# Editing a minibinder against a Pseudomonas adenylyltransferase/cytidyltransferase

The target is an adenylyltransferase/cytidyltransferase family protein from an unclassified Pseudomonas.

Target sequence: MEVNSIREATDILIDTWLDLRVGYTSGVFDLFHEGHANYLNKCLELCDILIVGVDSDLKVKFNKGLGRPIDDIGKRISNVQLLSIFCFEKKEGSINYIRLLRPHYYFFSEGKVLDEEKNCLISKVERFIGFFEISYTVGISTSSLIRNLLPESGKST

Starting binder: MTKQEKKALKVLKKIAERQGYEGILKSLEEAKTDEEKNEVLNKYFLALVFGDPKYAHLLKKPQ

Folding the sequences together gives this model.
């Protein structure tokens, strides 16, 4: 069929998308470490393209306080891009991006509590979206790395 | 290029050919290095994926 209409362009994008398994995940990814890399690699084992939403500096400050993030958005995106170039600054809730991206899978870290917003996400955005809980490296967290920031932990080469 | 990036590049080319996005096709032809190809992917792939009019102004339209 011809591909000259906006509706047909959208359908072609969806069909192409279905030829590749697309996953979406989001996070802060502050002080990027092996645990973040392991998490993202596990997501990549389950999909062909991984799109990653990286929380904006403002969103992190609102959620975690003014002393966070340690790395600004540019740095945090640069680190994630080593594993997937399809990352972006996430300024809004995931539901808006998932509605636009129409991924096959939503990946979230082990132990995250799915709430009413996640259930609403399923019912409003895409009935075929899969939710996958991904094992996280035990004992590694941004909080534990913050304890090791003194002084100027980023000076080593 | 990674396996993911090669797949995405093929998808971008197919969409651009089908839709007649001549600016994207020219950019793809001019990209010689893997770095240049990744820049084309980053610029246009997310714009096409975010094809919703609400976000169109945040991403540059293909020519």

All structures here are modelled, and every effect on binding is predicted from those models rather than measured.

## Round 1: F45L

F45L trims an aromatic side chain on binder helix 3. The starting design has no reliable placement on the target, so F45 has no assignable partners. The variant ranks lower and is dropped. It is also unplaced, leaving no contacts to explain why.

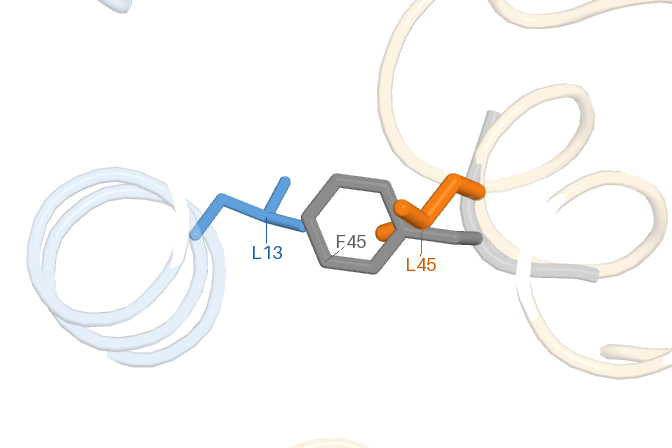
F45L overlaid near target L13, with the old side chain gray, the new one orange and target residues blue. Only one of the repeated predictions is pictured each time, with dashes for its possible hydrogen bonds; the text counts only contacts that most of the models share.

## Round 2: Q4F and F45M

Q4F adds a ring to helix 1, while F45M swaps one for a flexible chain; neither old residue has defined contacts. The pair is predicted to be damaging. The binder still does not settle, and the two effects cannot be separated.

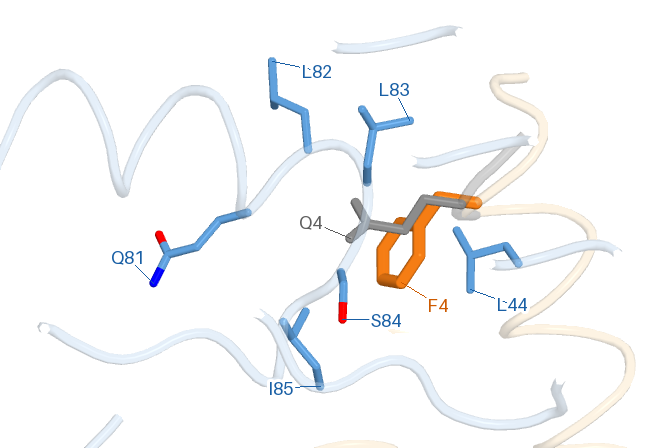
Q4F in an overlay near target L44, L82 and I85.

## Round 3: K7W

On helix 1 of the same unplaced design, K7W trades a positive charge for a large indole. It ranks lower, again without a trustworthy interface to interpret.

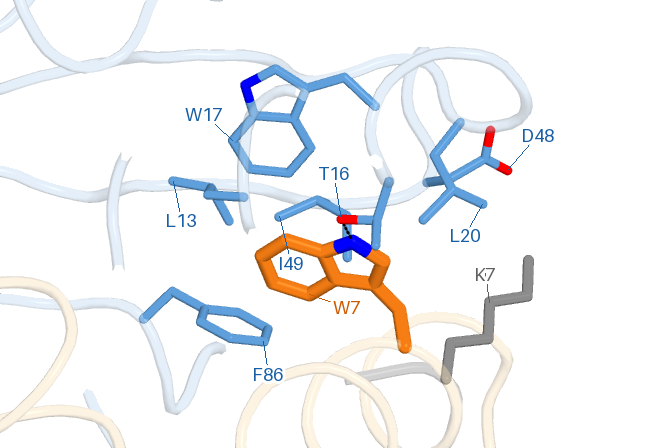
K7W with target W17, D48, I49 and F86.

## Round 4: N38M and F45Y

N38M removes an amide from helix 3 and F45Y adds a hydroxyl, both at positions with no known partners. The result ranks lower and its docking stays uncertain, so the starting sequence remains the working design.

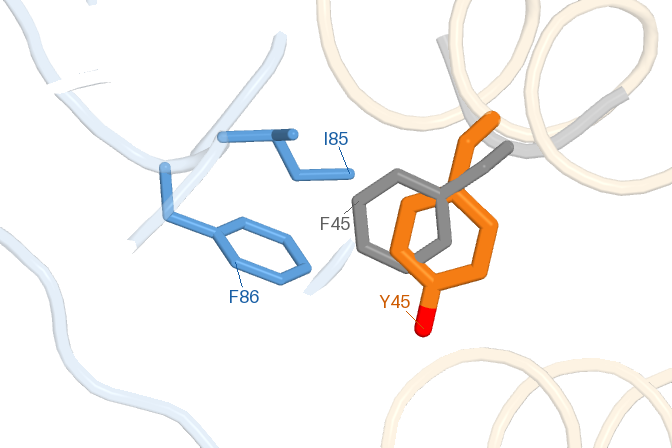
F45Y in an overlay beside target I85 and F86.

## Round 5: Q4H and R18K

Two helix 1 residues with undefined contacts change: Q4H introduces an imidazole, and R18K keeps the charge on a smaller group. The pair ranks higher and becomes the working design.

The binder now has a credible pose. H4 lies against target L44 and D48 and hydrogen-bonds to the backbone of target L44 and C47, while K18 makes no consistent contact. That alone does not establish which edit helps.

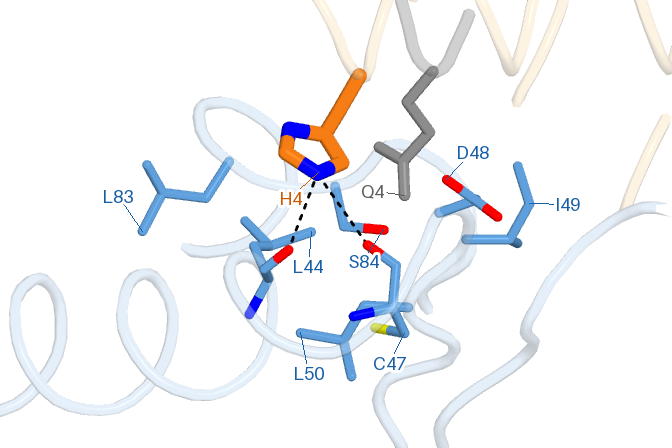
Q4H with target L44, C47 and D48.

## Round 6: H4W and I15T

H4W enlarges that hydrogen-bonding histidine, and I15T alters a helix 1 residue resting on target I12, L13 and T16. Together they are predicted to be very damaging, and the defined pose disappears. Excess bulk at position 4 or lost hydrophobic surface at 15 could be responsible.

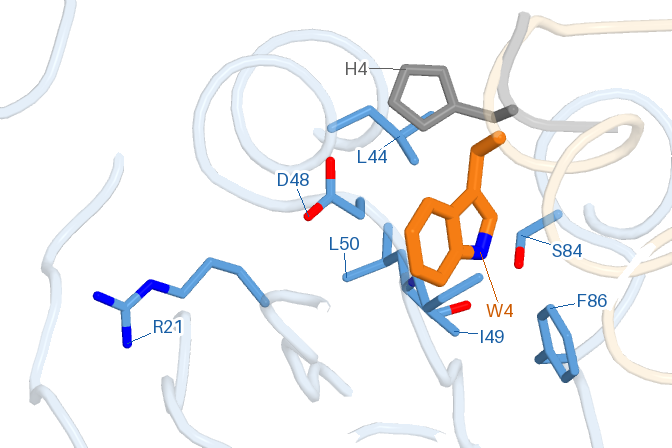
H4W superposed on the earlier pose, near target L44, D48 and I49.

## Round 7: E5Q and N38A

E5Q neutralizes a helix 1 residue that only grazes target L82, and N38A shortens one that leans on target I85. The pair is predicted to be advantageous, and both edits are kept.

Q5 hydrogen-bonds to the target L82 backbone and covers I85, while A38 just brushes target Q81 and I85. Binder F45 takes over target L13 from binder L48 and V49. Unlike a carboxylate, an amide can donate to a backbone carbonyl, which may contribute, though neither edit is tested alone.

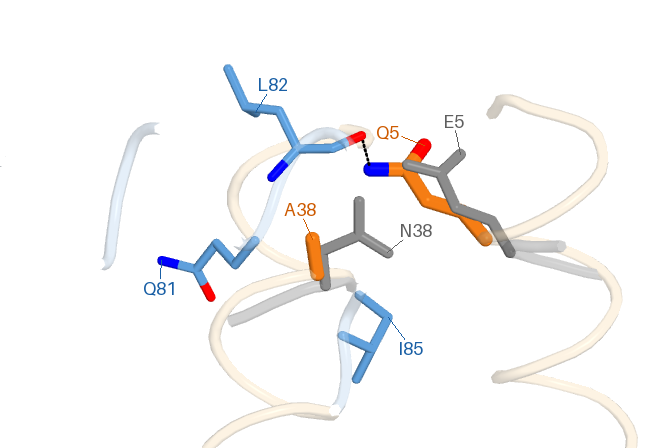
E5Q and N38A with target Q81, L82 and I85.

## Round 8: E39P and L41V

On helix 3, E39P replaces a residue skimming target Q81, and L41V shortens one seated on target I85. The variant ranks far lower.

Both positions keep their partners, but binder N42 loses its hydrogen bond to the target I85 backbone. Proline lacks a backbone NH and valine is a poor helix former, so helix distortion is a plausible cause.

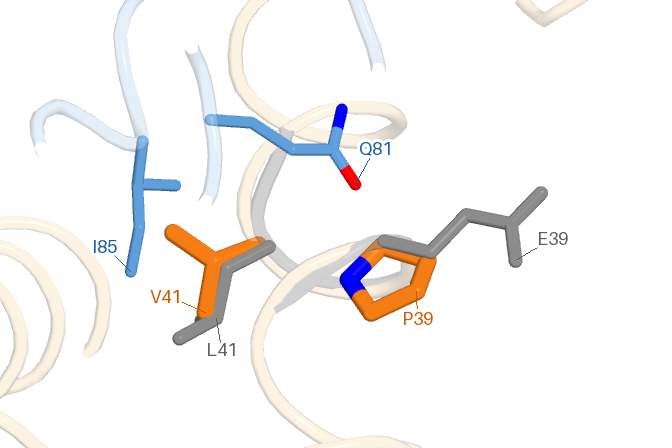
L41V and E39P with target Q81 and I85.

## Round 9: A8Q and I15L

A8Q lengthens a helix 1 residue tucked against target I85 and F86, while I15L moves the branch of one touching target L13 and T16. The predicted damage is large.

Q8 adds target S84 and a hydrogen bond to the I85 backbone, yet binder L15 and F45 both lose target L13. The gains at position 8 may come at the expense of fit elsewhere.

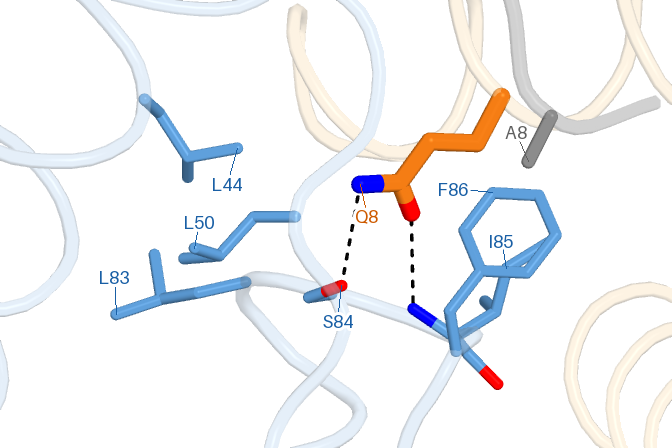
A8Q with target S84, I85 and F86.

## Round 10: H4Q

H4Q restores the original glutamine where histidine, by now, simply rests on target L44. This ranks much higher and becomes the working design.

Q4 keeps that contact, and the differences lie along the helix. Binder V11 gains target I49 and F86, and binder K18 reaches target I12. Binder Q5 gives up its hydrogen bond, and binder K7 its salt bridge to target D48. With the other retained edits present, glutamine may let helix 1 seat better on the hydrophobic surface.

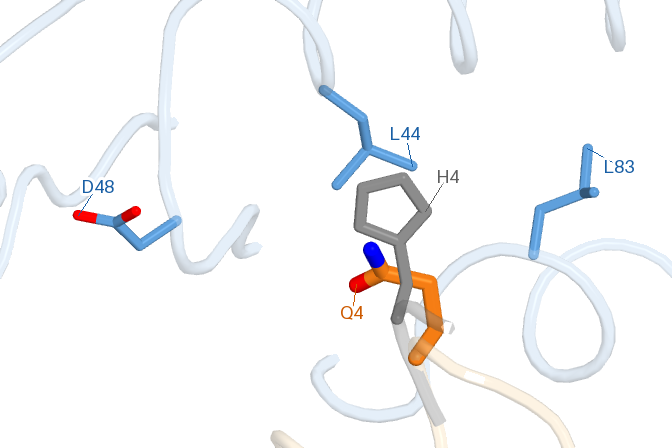
H4Q with target L44, D48 and L83.

## Round 11: V11M and K18E

V11M lengthens the valine nestled among target W17, I49 and F86. K18E reverses the charge of a lysine that lies on target I12 and pairs with D15. The variant ranks far lower and has no dependable pose. Methionine may overfill the site, and glutamate would be expected to repel target D15.

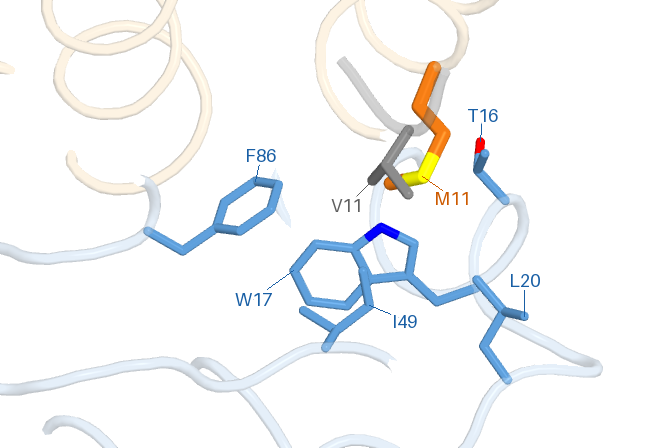
V11M with target W17, I49 and F86.

## Round 12: F50I and P53N

F50I removes a helix 3 ring that contacts target I6, F88, Y97 and L101, and P53N changes a loop residue with no lasting partner. The pair is predicted to be strongly damaging.

I50 retains only target F88, the binder shifts, and its V11 loses target I49 and F86. Isoleucine probably cannot span this pocket, although a looser loop may also matter.

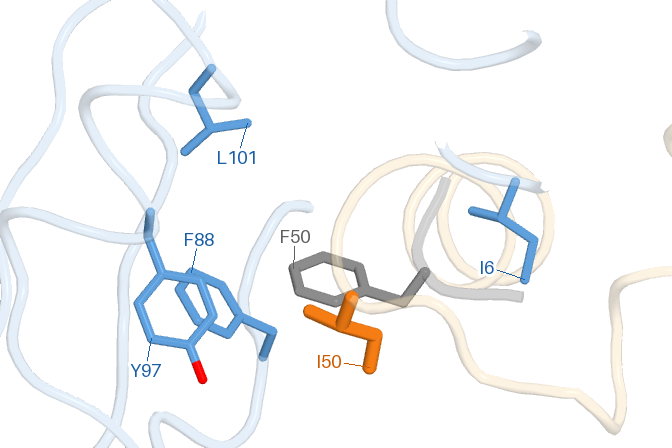
F50I with target I6, F88, Y97 and L101.

## Round 13: A8W and E39S

A8W puts an indole where a methyl meets target I85 and F86, and E39S shortens a residue at the fringe of target Q81. This design ranks much lower.

W8 reaches target T16, I49 and F86, and binder Q4 and Q5 gain hydrogen bonds to the target backbone. However, binder V11 loses I49 and F86, suggesting that tryptophan displaces it.

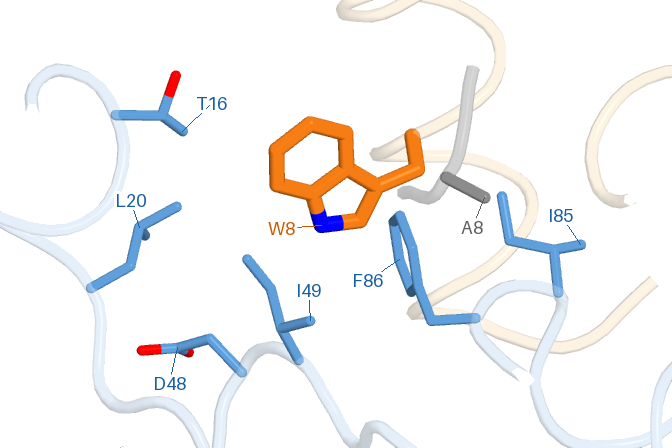
A8W with target T16, I49 and F86.

## Round 14: V49Y

V49Y enlarges a helix 3 residue sitting on target L13. On its own, it is predicted to be highly damaging.

Y49 keeps L13 and adds target A9, but binder V11 loses target F86, and binder K18 parts from target I12 and D15. The ring seems to lever helix 1 out of place.

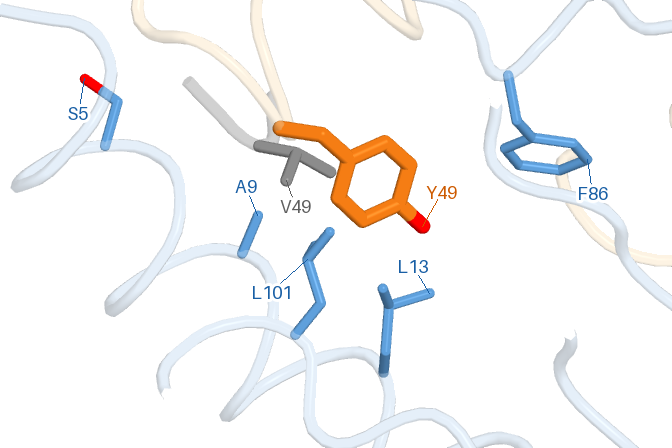
V49Y with target A9, L13 and F86.

## Round 15: Q4N and D52E

Q4N takes a methylene from the residue on target L44, and D52E adds one to a loop residue without stable contacts. The pair ranks far lower.

N4 still touches L44, but binder K18 loses target I12 and D15, and binder V49 loses target L13. The local contacts do not explain these distant losses.

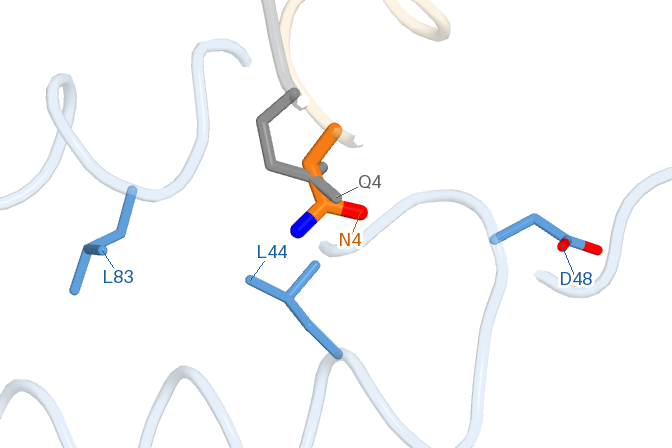
Q4N with target L44, D48 and L83.

## Round 16: L12F

L12F makes a helix 1 contact with target F86 aromatic. The edit is predicted to be severely damaging.

F12 adds target L13, but the binder moves: its A8 leaves target I85, and its V11 leaves target I49 and F86. The ring is probably too bulky for the previous seating.

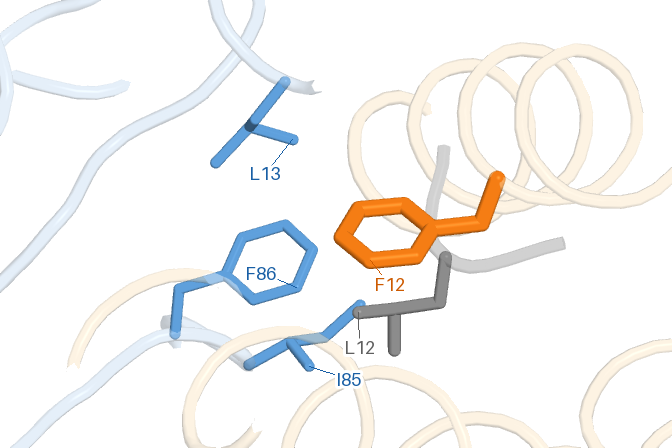
L12F with target L13, I85 and F86.

## Round 17: K18L and L46Q

K18L removes the charge beside target I12 and D15, while L46Q makes a helix 3 contact with target F88 polar. The variant ranks much lower.

Q46 still meets F88, but L18 holds no partner, and binder V11 again loses target I49 and F86. Either the missing salt bridge or an amide on a hydrophobic surface could account for this.

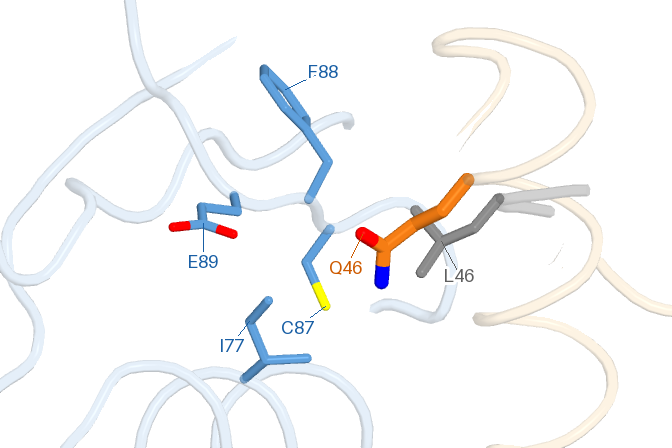
L46Q with target I77, C87 and F88.

## Round 18: V11T and K14L

V11T places a hydroxyl against target W17, I49 and F86, and K14L removes the charge from a helix 1 residue lying on target T16. The pair ranks far lower, and the binder can no longer be placed reliably. Threonine nearly matches valine in shape, so burying its polar group is a likely cost, though K14L may share the blame.

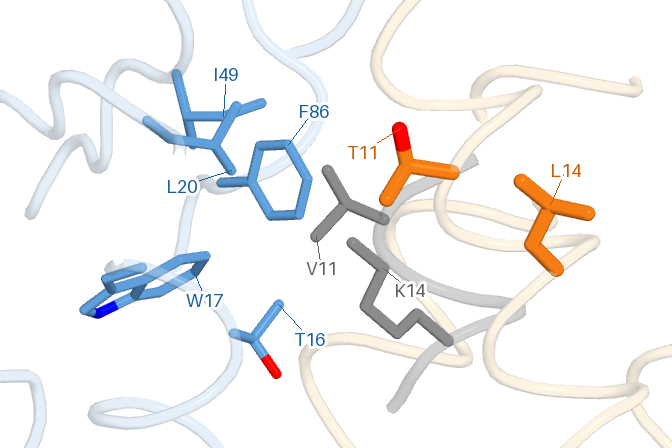
V11T and K14L superposed on the earlier pose, near target T16, W17, I49 and F86.

## The final design and what the target favors

The best design is that of round 10, which ranks far higher than the start and carries E5Q, R18K and N38A.

Final binder: MTKQQKKALKVLKKIAEKQGYEGILKSLEEAKTDEEKAEVLNKYFLALVFGDPKYAHLLKKPQ

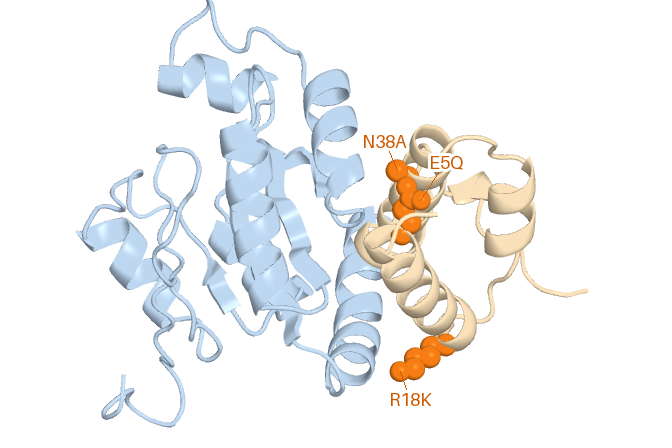
The final complex, with the target pale blue, the binder pale orange and the side chains changed from the start as orange spheres.

The predictions favor two helices fitted closely to a largely hydrophobic surface. On helix 1, they favor a small A8 against target I85 and F86, a compact nonpolar V11 among target W17, I49 and F86, and aliphatic L12 and I15. Polar residues flank this core: Q4 on target L44, Q5 on target I85, and a positive K18 paired with target D15.

On helix 3, the preferred design has L41 on target I85 and N42 hydrogen-bonded to the backbone of target I85 and C87. Binder F45 and L46 cover target F86 through F88, a modest V49 meets target L13, and aromatic F50 spans target I6, F88, Y97 and L101.

The predictions argue against extra bulk at binder positions 12 and 49. Less directly, because the edits come in pairs, they also disfavor enlarging A8, altering V11, removing the K18 charge or the F50 ring, and putting proline in helix 3. New local contacts are not predicted to pay when they unseat V11.